# A nanobody against a Chloroflexota nucleotidyltransferase domain-containing protein

The surface this nanobody covers is a helix, a neighbouring strand and their adjoining loops, with hydrophobic side chains flanked by charged ones. It belongs to a nucleotidyltransferase domain-containing protein from Chloroflexota.

Target sequence: MISPEKMAEYRRTAQKRQATAVAKLDERFALGQTIARELADLLRADFGAEQVFLFGSLTDRDLFHTRSDIDLAAWGIAEGRYLAAVAAVTGHQTAFSVDLVRLVETEGIAL

Starting nanobody: QVQLQESGGGLVQAGGSLKLSCTASGLTSSIKSMGWFRQIARKKREFVASIVVSSGSTNYLDSVKGRFIISRDDAKNTLYLQMNSLKPEDTAVYYCAAEVSRYRGGIPLASLYWGQGTQVTVSS

A model of the two together, with the target as the first chain:
């Protein structure tokens, strides 16, 4: 039989470990958003992107988990530069996998 | 719905030449552009060359300009990379890639499809 004192100790340890895991996930979420802004700047500066949108789990902390990607959509990427833009955003850092889609219609579609 | 199959990799001496091929199958009418990437050991995958299907317009990594020639056979849906004056630093796994138009929730998007890669090794 585990004593009431031992059971209370086990519960406190479990609560502390969960609080630490939540804090680490919050830090990773913030890091992902920071990197997404850096990638958007790169796409605008180097590849002619006019609008860049974040989508997927980085838009909602409740959907976010440790293996979440950075998901970007971009409008205005210069003709013939999409493949190079993919190389640039996927090679920028290693903390996150990056997915980039190009919006093909120019008439005001915003995601 | 697009499959890419590379061929033509191998071992070649410095200064030599090699021609890579990539055959596209599936919904090939949706392909907007194709290109080659490479992954040198311990580095991120880097862009090498691309070609726009409709115009034939090309783009190259600066370090390969004048040595590599990208081309495409429209009838065969096959992409080529002629690699000349090869250097040991060109040693890498070479990947074929395709920019494919798709619809997602009624919105036309382009995204990237990859081949499996082919090893090119340039000995000194």

Numbering runs sequentially along each chain, rather than following an antibody scheme. All structures and binding effects here are inferred by computation, not observed.

Initially, the binder's framework residues Phe37 and Phe47 rest on the target helix around Leu83, while its CDR3 loop follows the target strand. Each candidate is made from the best design so far, and its swaps are kept only if it improves on that design.

## Ser50→Phe

Ser50, in CDR2, lies against the target's Leu83. Ser50→Phe renders the binder far less potent at binding the target, by prediction. No reliable pose emerges, perhaps because an aromatic ring cannot fit where serine already meets the helix.

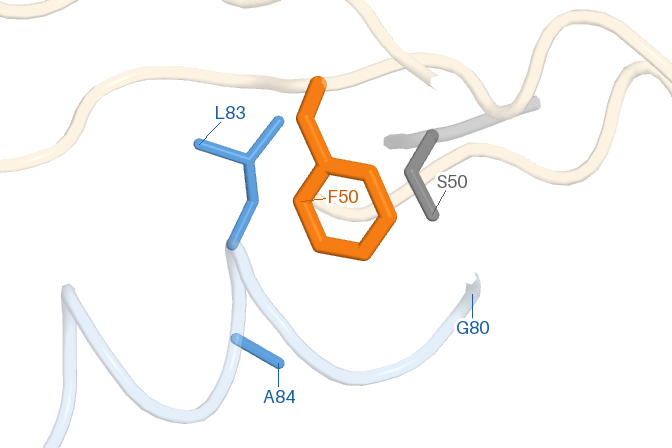
Ser50→Phe beside the target's Gly80, Leu83 and Ala84, with the old side chain gray, the new one orange and target residues blue. Each close-up shows one of several predicted models, with close polar atoms joined by dashes; only those that persist from model to model count as bonds in the text.

## Glu99→Tyr/Pro108→Phe

In CDR3, Glu99 packs against the target's Tyr82 and forms a salt bridge with its Arg102. Pro108 meets the target's Val104 through packing and a backbone hydrogen bond. Given these swaps, the variant is expected to fall far short of the best design so far. Its placement is uncertain. Lost charge pairing or added bulk could be responsible.

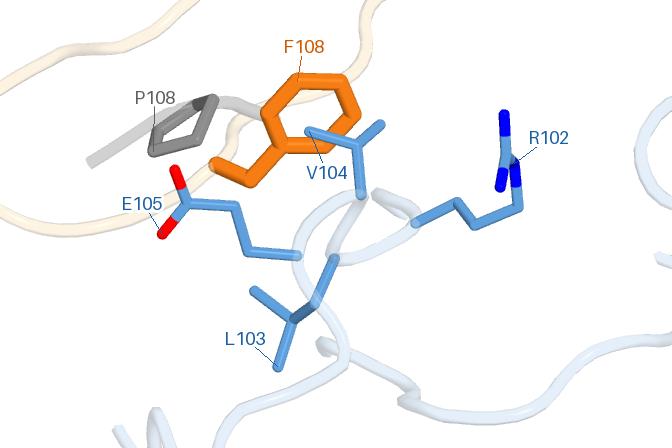
Pro108→Phe, overlaid on the earlier pose, near target residues Arg102 to Glu105.

## Ser111→Thr

Ser111, in CDR3, grazes the target's Tyr82 and Val101. Judged against the best design so far, this variant's predicted hold is neither firmer nor looser. Threonine packs on Val101, but the binder's Lys44 loses the target's Thr94, so the small changes may cancel.

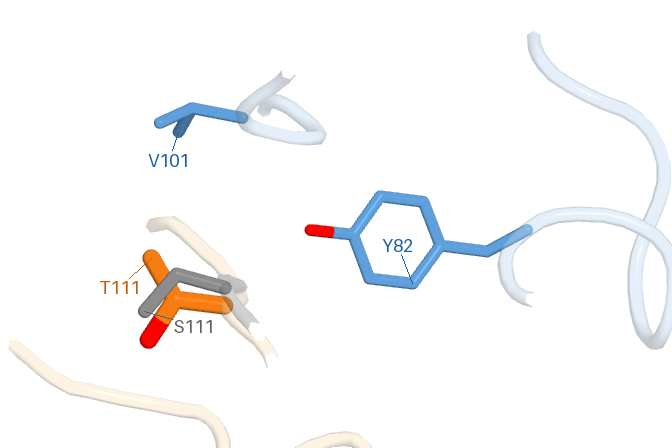
Ser111→Thr beside the target's Tyr82 and Val101.

## Arg104→Glu

The binder's Arg104, in CDR3, makes no lasting target contact. The binder bearing Arg104→Glu is predicted to stick about as well as the best design so far. Glutamate finds no partner either, which probably explains why reversing the charge matters little.

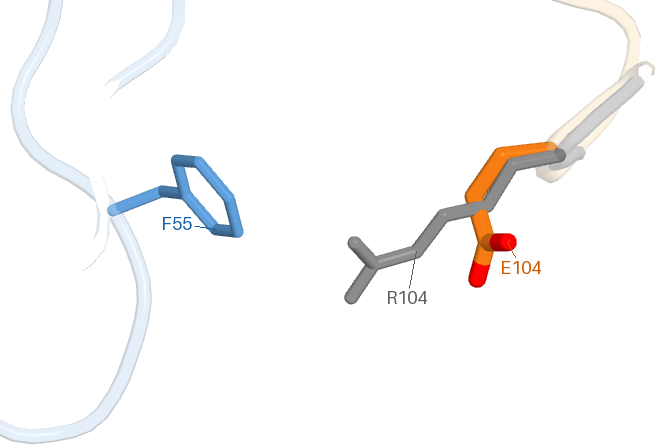
Arg104→Glu with the target's Phe55.

## Ser101→Leu/Ala110→Thr

In CDR3, Ser101 brushes the target's Val104, while Ala110's backbone hydrogen-bonds to the target's Tyr82 and Arg102. With both swaps, the computed affinity rises, and the pair is carried forward. Leucine packs on Val104; threonine keeps the backbone bond to Arg102 but loses the one to Tyr82. Better hydrophobic cover of Val104 is a plausible cause, though neither swap can be credited alone.

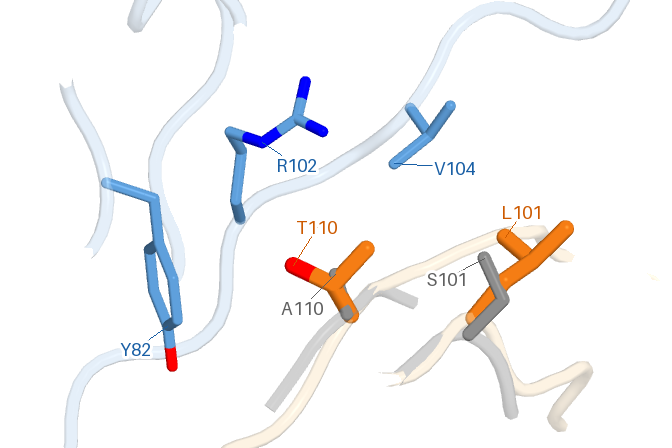
Ser101→Leu/Ala110→Thr beside the target's Tyr82, Arg102 and Val104.

## Ser57→Phe/Thr110→Asn

Ser57, in CDR2, has no persistent target contact, and Thr110 pairs with the backbone of the target's Arg102. These swaps render the modelled binder much less potent. Phenylalanine remains unengaged, while asparagine keeps the backbone bond and adds packing on the target's Val104. The contacts do not explain the loss.

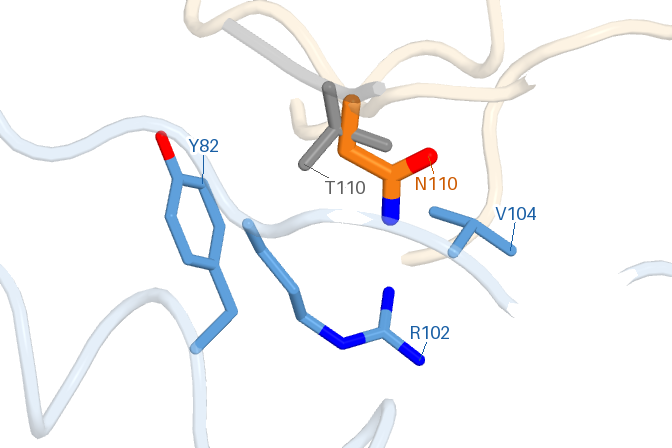
Thr110→Asn beside the target's Tyr82, Arg102 and Val104.

## Val52→Leu/Thr110→Asp

Val52, in CDR2, rests on the target's Glu79; Thr110 bonds to the target strand at Arg102. Given this pair, the variant is expected to bind far more weakly than the best design so far.

Leucine shifts to the target's Gly80, and aspartate gains packing and a salt bridge with Arg102. The binder's Lys32 pairs with Glu79 but approaches the like-charged Arg102, and its Phe47 loses the target's Ala84. Repulsion and disturbed packing may outweigh the new bridges. Alternatively, position 110 may favor threonine, whose branching suits extended backbones, although both replacements come with another swap.

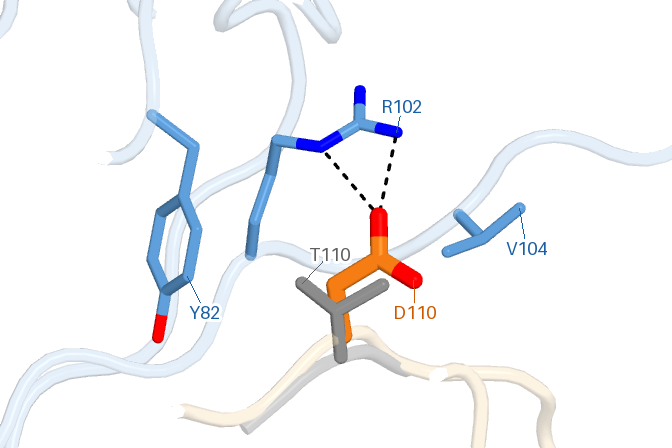
Thr110→Asp beside the target's Tyr82, Arg102 and Val104.

## Ser57→Lys

The binder's Ser57 has no steady partner on the target. Against the best design so far, the lysine variant's predicted hold is essentially unchanged. Lysine only skims the target's Glu79, probably too loosely for the opposite charges to help.

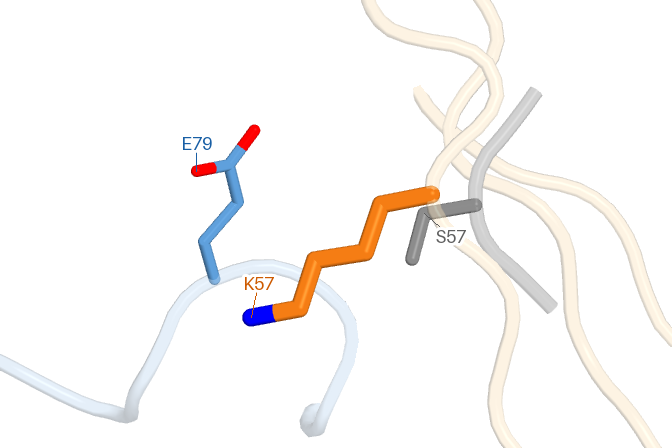
Ser57→Lys near the target's Glu79.

## Ser111→Thr with Leu101 and Thr110 in place

The binder's Ser111 now just brushes the target's Tyr82. The binder bearing threonine here is expected to stick as well as the best design so far. It grazes the target's Tyr82 and Val101, apparently burying too little to matter.

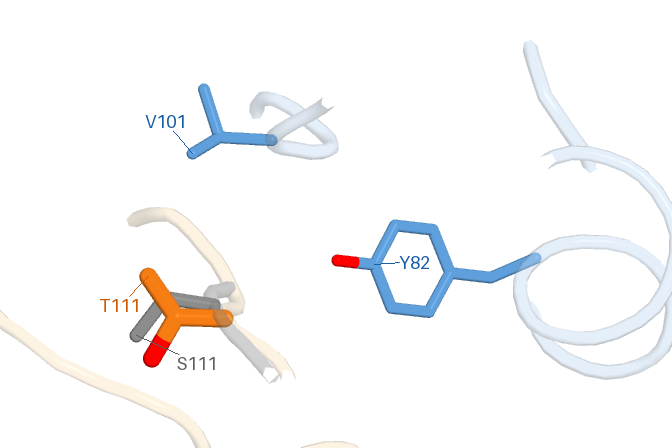
Ser111→Thr near the target's Tyr82 and Val101.

## Glu99→Phe/Leu112→Val

The binder's Glu99 contacts the target's Tyr82 and bridges to its Arg102, while Leu112, in CDR3, packs on the target's Tyr82 and Val86. With these swaps, predicted affinity falls sharply, and no dependable pose remains. Both candidates with an aromatic residue at 99 fare this way, suggesting that the salt bridge matters, though each carries a second swap.

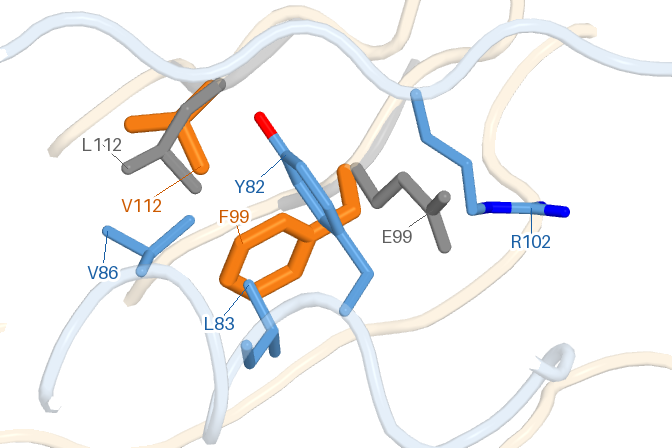
Glu99→Phe/Leu112→Val, overlaid on the earlier pose, with the target's Tyr82, Leu83, Val86 and Arg102.

## Ser111→Leu

The binder's Ser111 lightly touches the target's Tyr82. Ser111→Leu renders the binder neither more nor less potent in the prediction. Leucine merely skims the target's Tyr82 and Val101, while the binder's Lys32 settles against the target's Glu79. Position 111 seems too peripheral to reward a larger hydrophobic group.

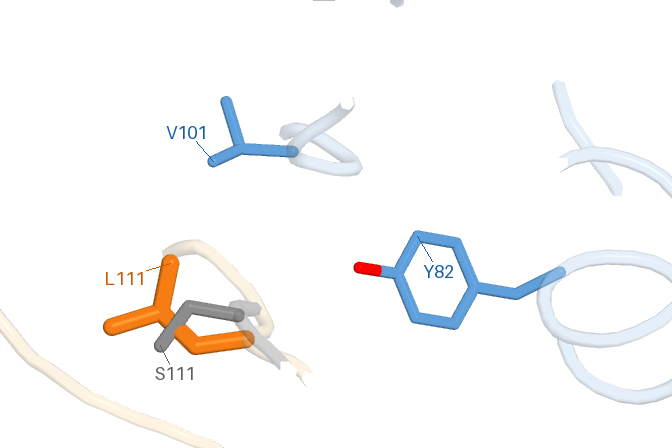
Ser111→Leu near the target's Tyr82 and Val101.

## Tyr103→His

The binder's Tyr103, in CDR3, makes no sustained target contact. Given histidine, the variant is expected to equal the best design so far. The new ring is also unengaged, a likely reason for the tolerance, although the binder's Leu112 loses its packing on the target's Tyr82.

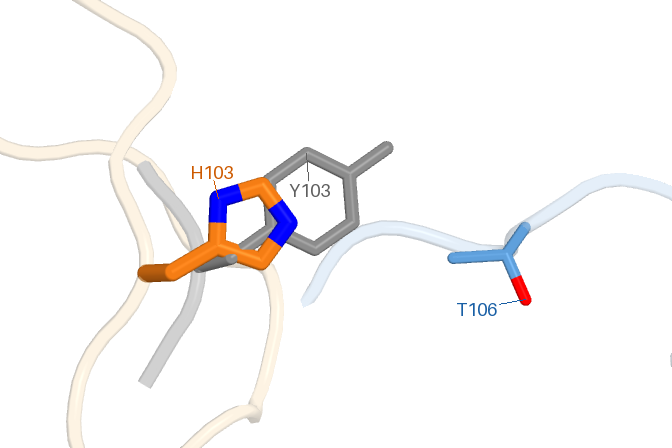
Tyr103→His with the target's Thr106.

## Asn59→Asp/Leu101→Tyr

Asn59, in CDR2, brushes the target's Gly80, Arg81 and Ala84; the binder's Leu101 packs on the target's Val104. Judged against the best design so far, this variant's computed hold is about the same. Aspartate forms a salt bridge with Arg81, and tyrosine still covers Val104. The bridge may only repay the cost of stripping water from the charges.

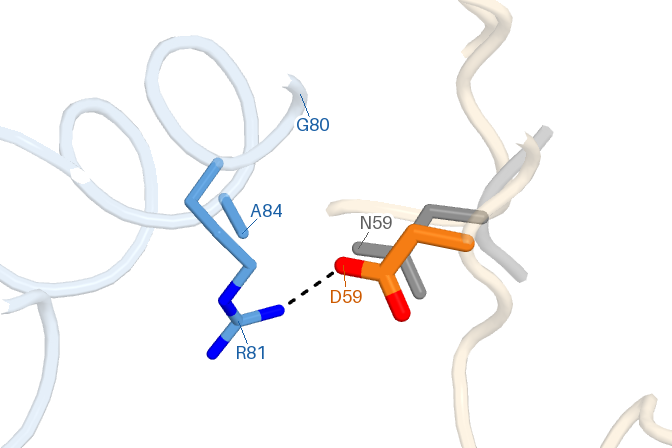
Asn59→Asp beside the target's Gly80, Arg81 and Ala84.

## Ser33→Val/Leu109→Met

Ser33, in CDR1, grazes the target's Leu83, and Leu109, in CDR3, lies on the target's Val101 and Leu103. The binder bearing both swaps is predicted to stick as well as the best design so far.

Valine packs on the target's Glu79 and Leu83, and the binder's Asn59 and Thr110 gain hydrogen bonds to the target backbone. However, methionine keeps only Leu103, and the binder's Leu112 loses the target's Tyr82. Gains and losses may balance.

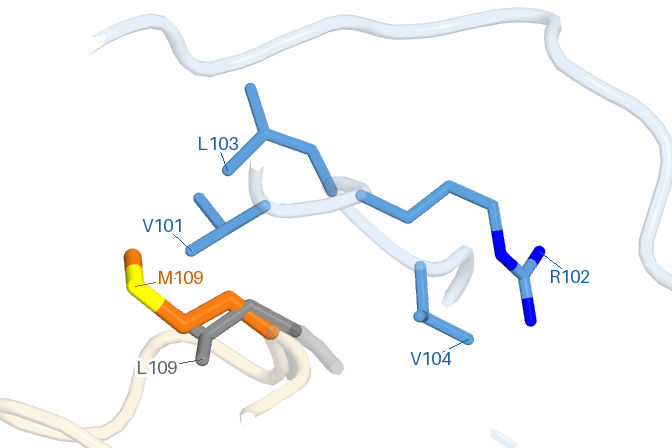
Leu109→Met beside target residues Val101 to Val104.

## Pro108→Gly

The binder's Pro108 packs on the target's Val104 and Thr106 and bonds to the Val104 backbone. With glycine, modelled affinity stays where it was. That bond survives, while the binder's Ile107 reaches the target's Trp75 and its Thr110 engages Arg102 more fully. These gains may offset the missing ring.

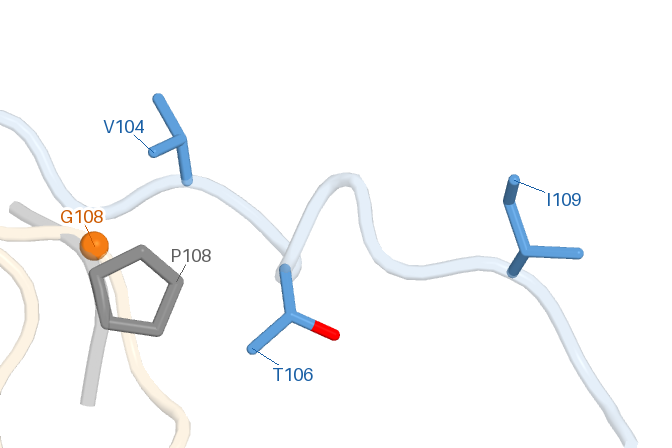
Pro108→Gly with the target's Val104, Thr106 and Ile109.

## Lys32→Tyr

Lys32, in CDR1, has only glancing contact with the target's Glu79. Lys32→Tyr renders the binder more potent by prediction, and is carried forward. Tyrosine brushes the target's Arg102, Val104 and Glu105. The binder's Ser50 gains a hydrogen bond to the target's Gly80 backbone, while its Leu101 leaves Val104. Removing a positive charge near Arg102 may help, but these light contacts do not settle the cause.

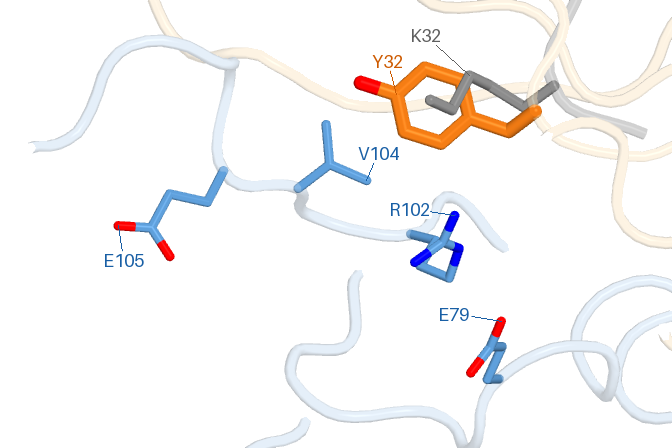
Lys32→Tyr with the target's Glu79, Arg102, Val104 and Glu105.

## Ser33→Pro

The binder's Ser33 skims the target's Leu83. Given proline, the variant is expected to fall far below the best design so far. Proline packs on the target's Glu79, and the binder's Ser50 loses its bond to Gly80. Since valine is tolerated here in an earlier pair, proline's constrained backbone and missing amide hydrogen are likelier culprits than size.

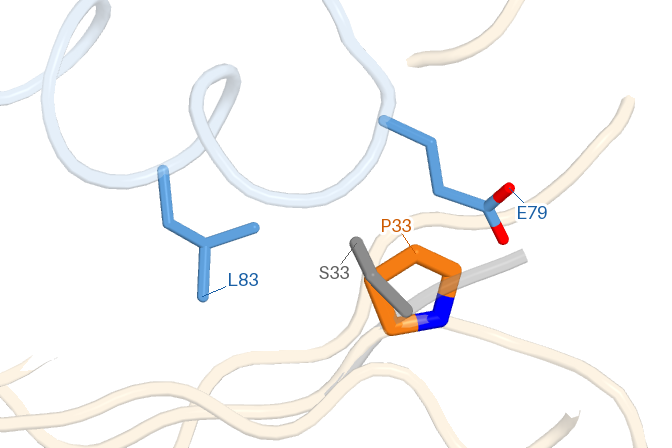
Ser33→Pro beside the target's Glu79 and Leu83.

## Leu112→Val

The binder's Leu112 packs on the target's Tyr82, Leu83 and Val86. Judged against the best design so far, the valine variant's predicted hold is firmer, and the swap is kept.

Valine preserves that packing, and its backbone now hydrogen-bonds to Tyr82, although the binder's Ser50 loses Gly80 and Leu83. The shorter side chain may let the backbone approach more closely. This also points to Glu99→Phe as the trouble in the earlier pair, though the background differs.

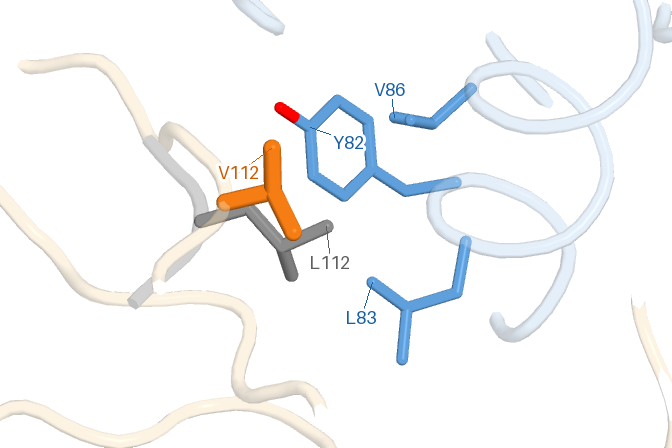
Leu112→Val beside the target's Tyr82, Leu83 and Val86.

## What the target favors

The best design overall carries Lys32→Tyr/Ser101→Leu/Ala110→Thr/Leu112→Val. It is predicted to bind far better than the start, with a confidently modelled interface.

Final nanobody: QVQLQESGGGLVQAGGSLKLSCTASGLTSSIYSMGWFRQIARKKREFVASIVVSSGSTNYLDSVKGRFIISRDDAKNTLYLQMNSLKPEDTAVYYCAAEVLRYRGGIPLTSVYWGQGTQVTVSS

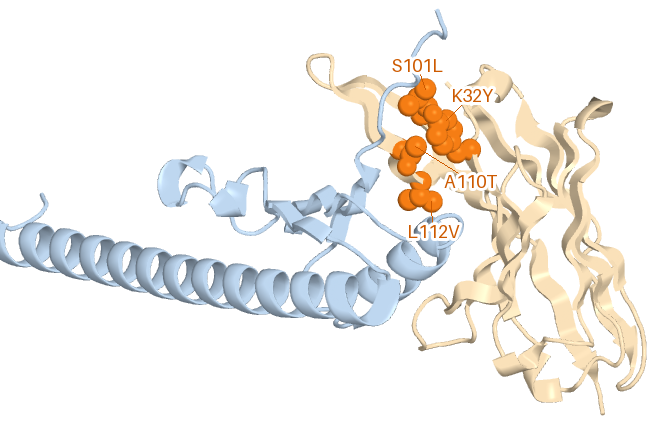
The final complex, with the target pale blue, the binder pale orange and side chains that differ from the start as orange spheres.

The predictions favor hydrophobic cover for the target helix. The binder's Phe37 and Phe47, never varied here, cover Leu83, Ala84 and Ala87, and a compact valine at 112 fits against Tyr82, Leu83 and Val86.

Along the target strand, they favor backbone pairing from binder positions 108 and 110, with threonine at 110 and a hydrophobic residue at 109 against Leu103. The binder's Glu99 appears to supply a valuable negative charge opposite the target's Arg102, and tyrosine, which finally packs on the target's Val104, is preferred to lysine at 32.

The predictions argue against phenylalanine at binder position 50 and proline at 33. Less certainly, because those swaps come in pairs, they disfavor aromatics at 99 and asparagine or aspartate at 110. Swaps at binder positions 103, 104 and 111 change little, and new salt bridges do not by themselves promise tighter predicted binding.